The target is a SUKH-4 family immunity protein from Streptomyces. Its site combines a helical surface bearing tryptophans with neighboring loops, and it is dotted with acidic side chains.

Target sequence: MQNLGGGGAPTFSLVRLMGAPGSPNSAIPRSLEVPVGSVGEVYRASERLECVVIEDHGEFLKFGSTGMFGSILLDPRSGQVMESGRDLTSVSLVNTSLQCFISCVRRFIGCFPFYSRDSDSDEWESVAQKIEELVCRLDPEAYHEDSFWFEVRWSVATGDFATEDLTS

The starting design is an 84-residue minibinder: MLELELEVASPDPDEILRRAAERAREYAEARRFLLRVTDAEGTVYYVLVRFRGDDGDEAYARLYDSNGNVVARRAYRFEPRERQ

Backbone model:
């Protein structure tokens, strides 16, 4: 269903990303099912799985991007979802598992259109509190100061998810 | 989104954010800004600034280092624009 006068609402769906053919490493999954599409600058799925090395942390599977230069990664050893910056030198926790990440993204997208047309900062904070509660309930270890989902909550609280900005 | 450049003397994140928000505030034609900020030693930062409110008087700024890590974030309130 399309909105009158503009672009469509974001919807949640999954895509299966495939890794590079011919890899002899059987310890690394050849495919992953991950959320598709993008919601603002929070998350965008990659076109394929990419094995990346994070300095002093080992090998990870990149399946998405975040912000200006960030990577969304799966740690194949722990099953945790991590993020890293442009130069791939550090990692921080996004979610304790891919399933938790998928659930959080699904519920986050389900908050669309996030705000009413003429929303103000009180409404933005109210929606941000809902996002915080969702993440804390679904994956308590994933939410803490300076975490990925904390930054998402901050972005919601500052009005970054107005419909006009999301459908561009 | 309007792209701007800014030079600062200090790598202090709070000063960088404040200067970026003030710089962006000078441009009434846009509500979203990406600033490439360089300090005296040549270190590069990025600041996203967004304005909300009827007069664009609420500013929200997020500072990224050169690797894309969020270093700091701040909100600022400006006086309403006159004759607007």
């Amino acid at each position: 269903m399309q909105n009158l006068g503009g672009g469509g609402a974001p919807t949640f769906s999954l895509v299966r990303l495939m890794g590079a053919p011919g890899s002899p490493n059987s310890a690394i999954p050849r495919s992953l099912e991950v959320p598709v599409g993008s919601v603002g600058e929070v998350y965008r799925a990659s076109e394929r799985l990419e094995c990346v090395v994070i300095e002093d942390h080992g090998e990870f599977l990149k399946f998405g991007s975040t912000g200006m230069f960030g990577s969304i990664l799966l740690d194949p050893r722990s099953g945790q979802v991590m993020e890293s910056g442009r130069d791939l030198t550090s990692v921080s926790l996004v979610n304790t598992s891919l399933q938790c990440f998928i659930s959080c993204v699904r519920r986050f997208i389900g908050c669309f259109p996030f705000y009413s047309r003429d929303s103000d900062s009180d409404e933005w904070e109210s929606v941000a509190q809902k996002i915080e509660e969702l993440v804390c309930r679904l994956d308590p270890e994933a939410y803490h100061e300076d975490s990925f989902w904390f930054e998402v909550r901050w972005s919601v609280a500052t009005g970054d998810f107005a419909t006009e900005d999301l459908t561009s | 989104m309007l792209e701007l450049e800014l030079e600062v003397a200090s790598p202090d994140p709070d000063e960088i954010l404040r200067r970026a928000a003030e710089r962006a505030r000078e441009y009434a034609e846009a509500r979203r800004f990406l600033l490439r900020v360089t300090d005296a030693e040549g270190t590069v930062y990025y600041v996203l600034v967004r304005f909300r409110g009827d007069d664009g008087d609420e500013a929200y700024a997020r500072l990224y280092d050169s690797n894309g890590n969020v270093v700091a974030r701040r909100a600022y309130r400006f006086e309403p624009r006159e004759r607007q």

The binder presents a sheet to this site, with arginines facing target Asp146, Glu151, Asp160 and Asp165, and hydrophobic side chains covering target Met68 and Phe69. All structures and outcomes here come from computation, not measurement. Every mutation is in the binder.

## Variant 1: positions 48 and 60

Problem: What happens on changing Leu48 to Met and Tyr60 to Gly?

Solution: The variant underperforms in silico, with no reliable pose. Leu48 on strand 3 only grazes target Glu41, while Tyr60 on strand 4 rests against target Trp124 and Thr158. Losing that ring is a plausible cost, though the mutations are not separated.

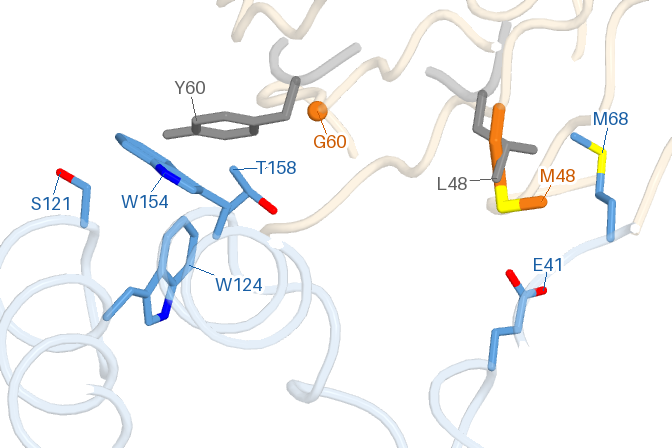
Tyr60 to Gly and Leu48 to Met, with old side chains gray, new ones orange, and target residues including Glu41, Trp124 and Thr158 blue. Throughout, dashed lines are the polar contacts of just the one model drawn; the text follows the consensus of the predictions, so the two can differ.

## Variant 2: positions 60 and 73

Problem: How do Tyr60 to Ala and Arg73 to Glu fare?

Solution: Predicted affinity falls, and the binder's placement becomes uncertain. Arg73 on strand 5 forms salt bridges with target Asp146 and Glu151, which glutamate would probably repel. Alanine also removes the ring at position 60.

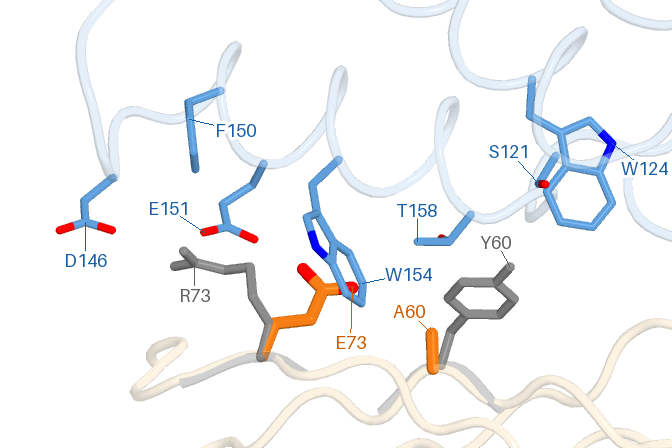
Arg73 to Glu and Tyr60 to Ala, overlaid on the earlier pose near target Trp124, Asp146 and Glu151.

## Variant 3: positions 64 and 70

Problem: What about Tyr64 to Met on strand 4, with Val70 to Trp in a loop?

Solution: The result is a predicted loss, without a dependable pose. Tyr64 lies against target Met68, and Val70 against target Glu151. Methionine gives up a flat packing surface, and tryptophan may be too bulky.

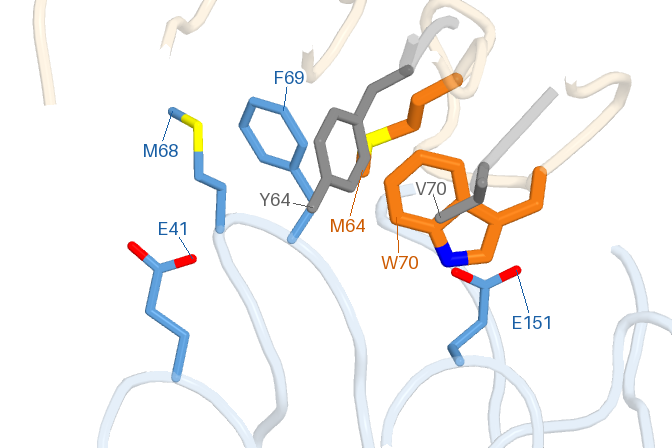
Tyr64 to Met and Val70 to Trp, with target Met68, Phe69 and Glu151.

## Variant 4: positions 58, 60 and 67

Problem: What follows from Glu58 to Asp, Tyr60 to Met and Asn67 to Gln?

Solution: The modelled interaction gets weaker, and no clear pose emerges. Glu58 on strand 4 only brushes target Trp124, but loop residue Asn67 shares a backbone hydrogen bond with target Arg86. Disturbing that loop or replacing the Tyr60 ring could be responsible.

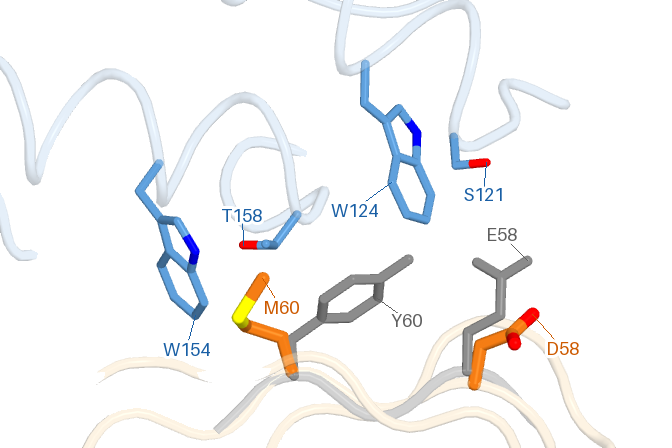
Tyr60 to Met and Glu58 to Asp, overlaid on the earlier pose near target Trp124 and Thr158.

## Variant 5: positions 62 and 74

Problem: What do Arg62 to Gln and Arg74 to Lys do?

Solution: They underperform in silico, leaving the pose unresolved. Arg62 on strand 4 pairs with target Glu151, lies against target Trp154 and hydrogen-bonds to target Ser155. Its lost charge seems the likelier cause, since Arg74 hardly reaches the target.

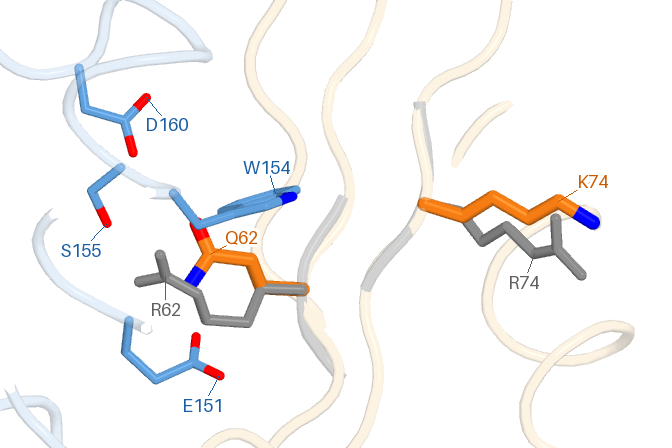
Arg62 to Gln and Arg74 to Lys, overlaid on the earlier pose near target Glu151, Trp154 and Ser155.

## Variant 6: positions 46 and 52

Problem: How does strand 3 respond to Tyr46 to Leu and Arg52 to Ser?

Solution: Predicted affinity drops, with no trustworthy pose. Tyr46 covers target Met68 and Phe69, while Arg52 reaches target Trp124, Gly159 and Asp165. The smaller replacements probably cannot span the same surfaces.

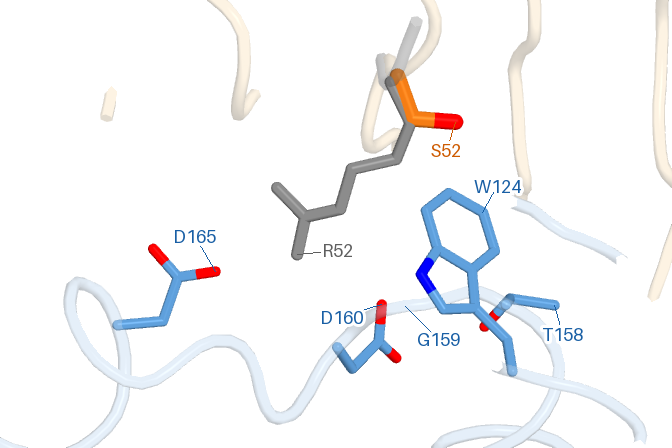
Arg52 to Ser, overlaid on the earlier pose near target Trp124, Gly159 and Asp165.

## Variant 7: positions 48, 50 and 71

Problem: What comes of Leu48 to Glu and Arg50 to Lys on strand 3, plus Val71 to Leu on strand 5?

Solution: A large predicted gain makes this the working design. Lys50 keeps arginine's salt bridge to target Asp160, while Glu48 and Leu71 make no lasting target contact. Nearby, binder Arg52 gains a salt bridge to target Asp160 and a hydrogen bond to the target Thr158 backbone, and binder Tyr60 now meets target Trp154. The benefit may come from these better-seated neighbors, but no single mutation can claim it.

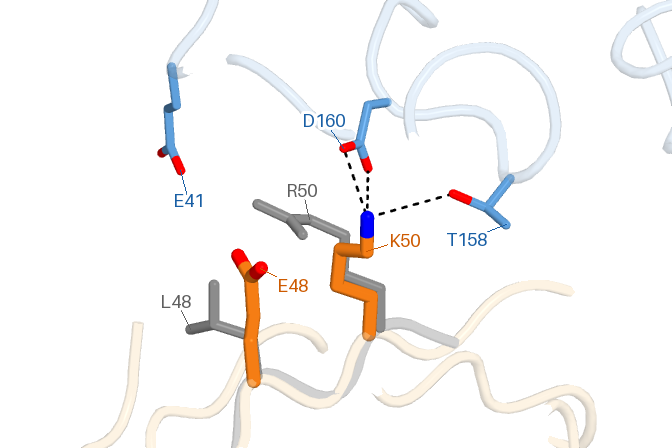
Arg50 to Lys and Leu48 to Glu, with target Glu41, Thr158 and Asp160.

## Variant 8: position 60

Problem: What does Tyr60 to Phe do alone?

Solution: The modelled interaction gets much weaker. The pose shifts, taking the ring from target Trp124 and Thr158 toward target Phe150 and Glu151, and binder Lys50 loses its salt bridge. Tyrosine's hydroxyl may help seat the ring, although no specific hydrogen bond accounts for this.

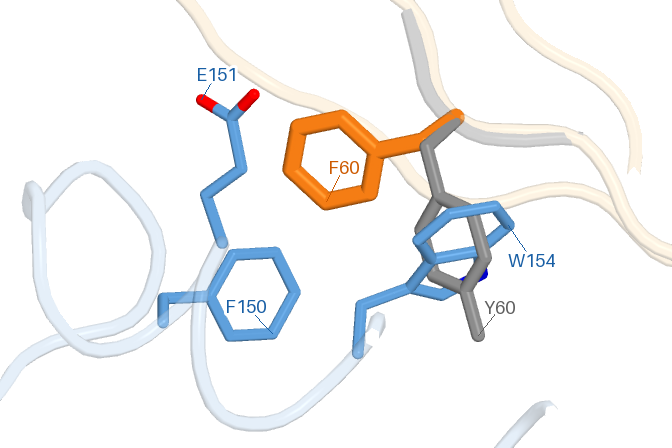
Tyr60 to Phe, with the old binder overlaid on the new pose near target Phe150, Glu151 and Trp154.

## Variant 9: position 50

Problem: How does Lys50 to His compare?

Solution: It underperforms badly in silico and has no convincing pose. Histidine is shorter than lysine or arginine and mostly neutral, so it probably cannot sustain the salt bridge both make with target Asp160.

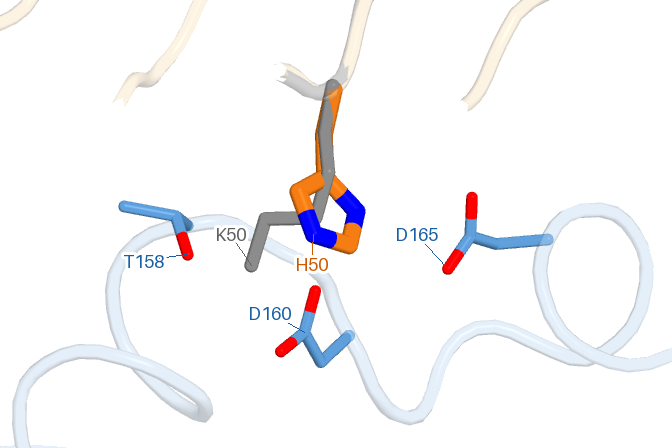
Lys50 to His, overlaid on the earlier pose near target Thr158, Asp160 and Asp165.

## Variant 10: position 52

Problem: What is the effect of Arg52 to Gly?

Solution: Predicted affinity falls sharply. Arginine leans on target Trp124, hydrogen-bonds to the target Thr158 backbone and pairs with target Asp160 and Asp165. Glycine keeps none of this, suggesting that the spot suits a long, positive side chain.

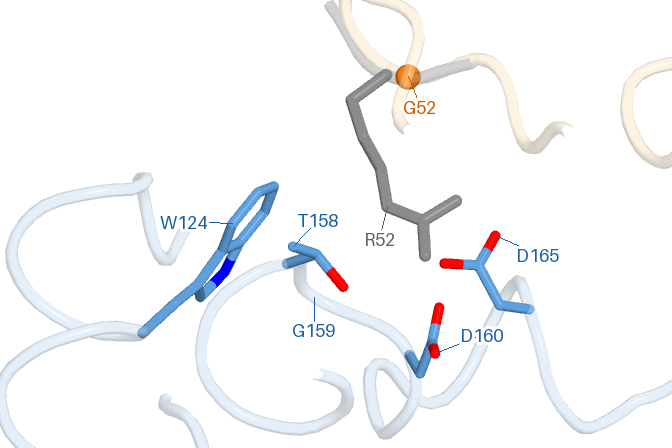
Arg52 to Gly, with target Trp124, Thr158, Asp160 and Asp165.

## Variant 11: position 74

Problem: What happens with Arg74 to Glu on strand 5?

Solution: It outperforms in silico and becomes the working design. Either side chain only skims target Trp154, and binder Arg52 loses its salt bridge to target Asp165, so the contacts do not explain the gain.

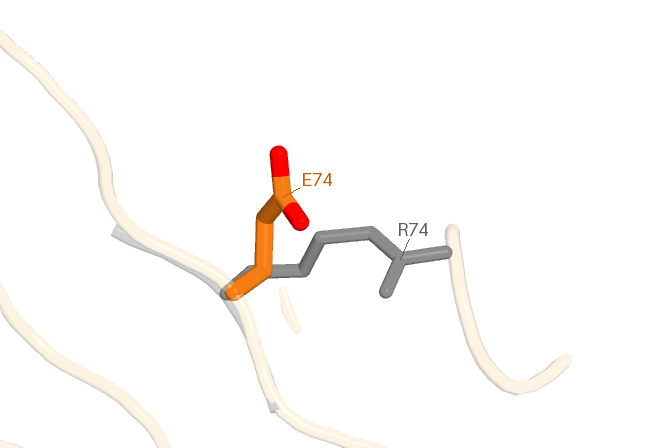
Arg74 to Glu, with no target residue near enough to draw.

## Variant 12: position 73

Problem: How does Arg73 to Lys fare?

Solution: This is a predicted loss. Lysine retains contact with target Glu151 and Trp154 but loses target Phe150 and the salt bridge to target Asp146. Arginine's broad charged tip seems better able to engage two acids at once.

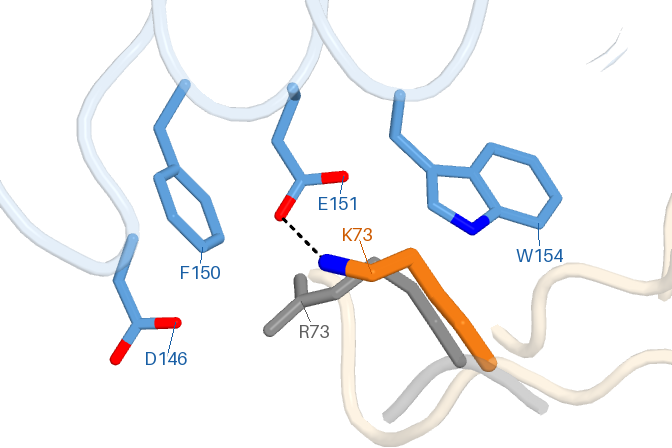
Arg73 to Lys, with target Asp146, Phe150, Glu151 and Trp154.

## Variant 13: position 67

Problem: What does Asn67 to Phe do in the loop?

Solution: The modelled interaction weakens greatly. Asparagine hydrogen-bonds to the target Arg86 backbone and to both the backbone and side chain of target Asp87. Phenylalanine merely rests against that aspartate, so packing apparently cannot replace the polar network.

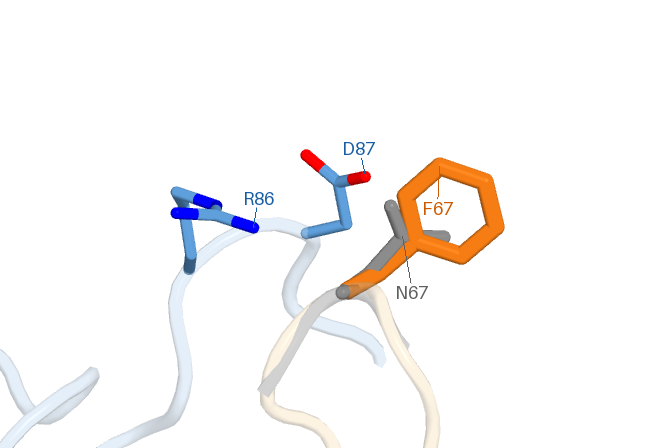
Asn67 to Phe, with the old binder overlaid on the new pose near target Arg86 and Asp87.

## Variant 14: position 73

Problem: What about Arg73 to Asn?

Solution: The predicted loss is large, and the pose is uncertain. Short, neutral asparagine can form a salt bridge with neither target Asp146 nor Glu151. That may be why it costs more than lysine, which keeps one.

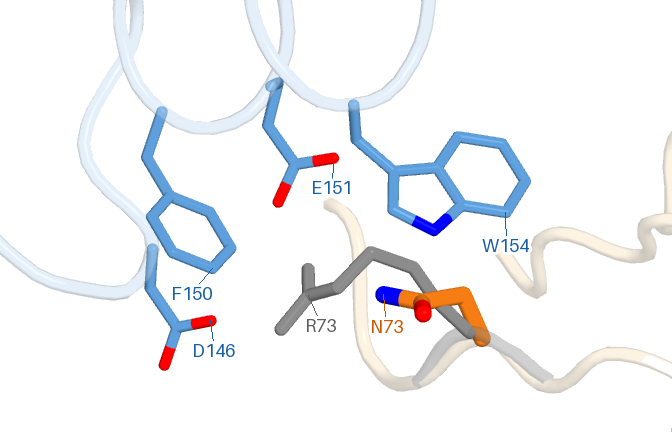
Arg73 to Asn, overlaid on the earlier pose near target Asp146, Glu151 and Trp154.

## Variant 15: position 69

Problem: What follows from the loop mutation Asn69 to Ser?

Solution: Predicted affinity is essentially unchanged, and the working design stays. Asparagine only grazes target Gly85 and serine has no consistent partner, so little seems to be at stake.

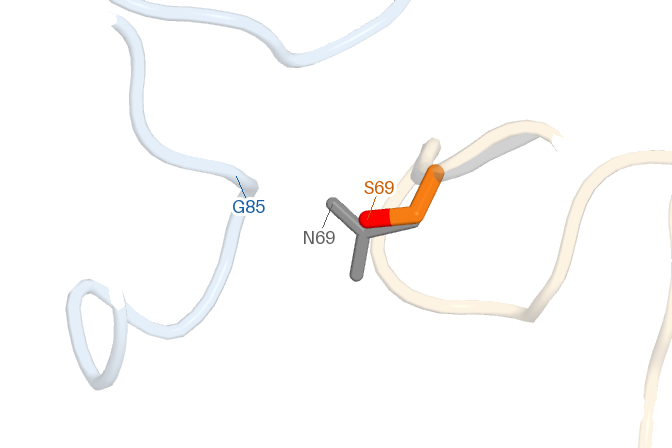
Asn69 to Ser, with target Gly85.

## Variant 16: positions 25, 40 and 60

Problem: How do Arg25 to Gln in the helix, Ala40 to Gly in a loop and Tyr60 to Phe fare together?

Solution: They underperform in silico. Positions 25 and 40 have no regular target partners, and Phe60 keeps tyrosine's packing against target Trp154 and Thr158. The contacts leave the loss unexplained, though its direction matches the earlier phenylalanine variant.

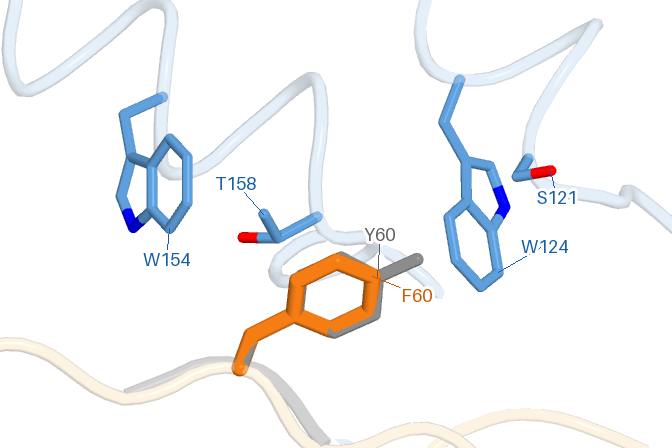
Tyr60 to Phe, with target Trp124, Trp154 and Thr158.

## Variant 17: positions 34, 62 and 73

Problem: What comes of Leu34 to Val, Arg62 to Gln and Arg73 to Lys?

Solution: Predicted affinity falls steeply, with no reliable placement. Leu34 on strand 2 touches target Met68, and both arginines grip target Glu151 and Trp154. Lys73 alone costs less, which suggests that shortening Leu34, neutralizing Arg62 or both add to the damage.

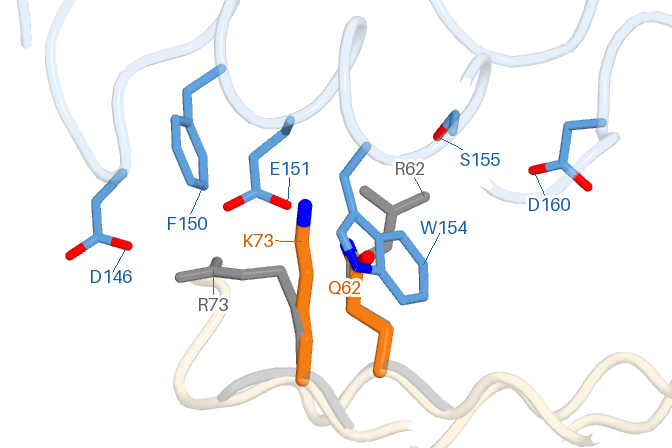
Arg73 to Lys and Arg62 to Gln, overlaid on the earlier pose near target Asp146, Glu151 and Trp154.

## Variant 18: positions 58 and 69

Problem: What do Glu58 to Leu and Asn69 to Lys do?

Solution: The modelled interaction gets stronger, and both mutations are kept. Position 58 has no stable target contact before or after, and Lys69 gives up a faint touch on target Gly85. Contacts offer no explanation, though a more positive binder may suit this acidic site.

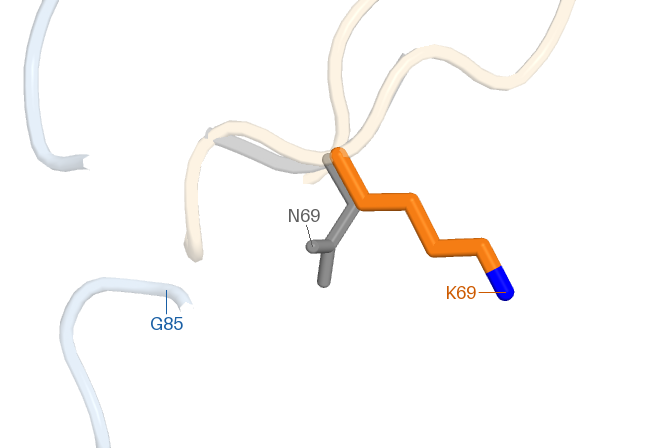
Asn69 to Lys, with target Gly85.

## The resulting design

Variant 18 is the best overall and far outperforms the start in silico. It carries Leu48 to Glu, Arg50 to Lys, Glu58 to Leu, Asn69 to Lys, Val71 to Leu and Arg74 to Glu, and its interface is predicted with confidence.

Final sequence: MLELELEVASPDPDEILRRAAERAREYAEARRFLLRVTDAEGTVYYVEVKFRGDDGDLAYARLYDSNGKVLAREAYRFEPRERQ

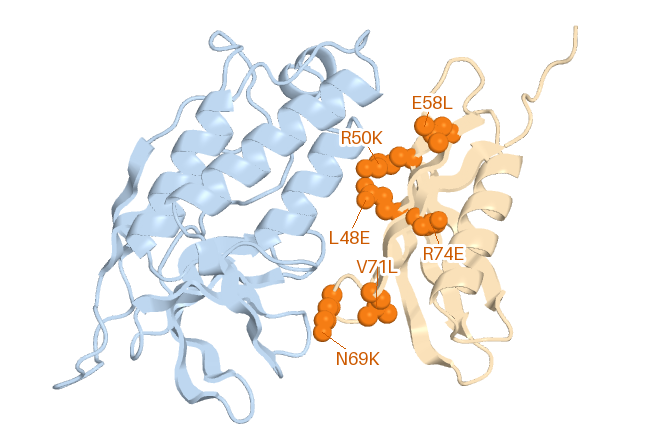
The final complex, with the target pale blue, the binder pale orange and side chains that differ from the start as orange spheres.

## What this target wants

The predictions favor long, positive side chains facing the acids around target Trp154. Binder Lys50 and Arg52 pair with target Asp160, binder Arg62 with target Glu151, and binder Arg73 with target Asp146 and Glu151. Single mutations support positions 50, 52 and 73, while the case for Arg62 rests on contacts and combined mutations.

They also favor tyrosine at binder position 60, against target Trp124, Trp154 and Thr158, and a small, polar asparagine at 67, beside target Arg86 and Asp87. Binder Leu34, Tyr46 and Tyr64 cover the hydrophobic patch around target Met68, though none is tested alone.

The changes to avoid, by these predictions, are shortening or neutralizing the bridging residues and putting a bulky hydrophobic group at 67. Even Arg73 to Lys and Tyr60 to Phe carry a cost. The predicted gains come from variants that preserve this central chemistry while changing residues around it.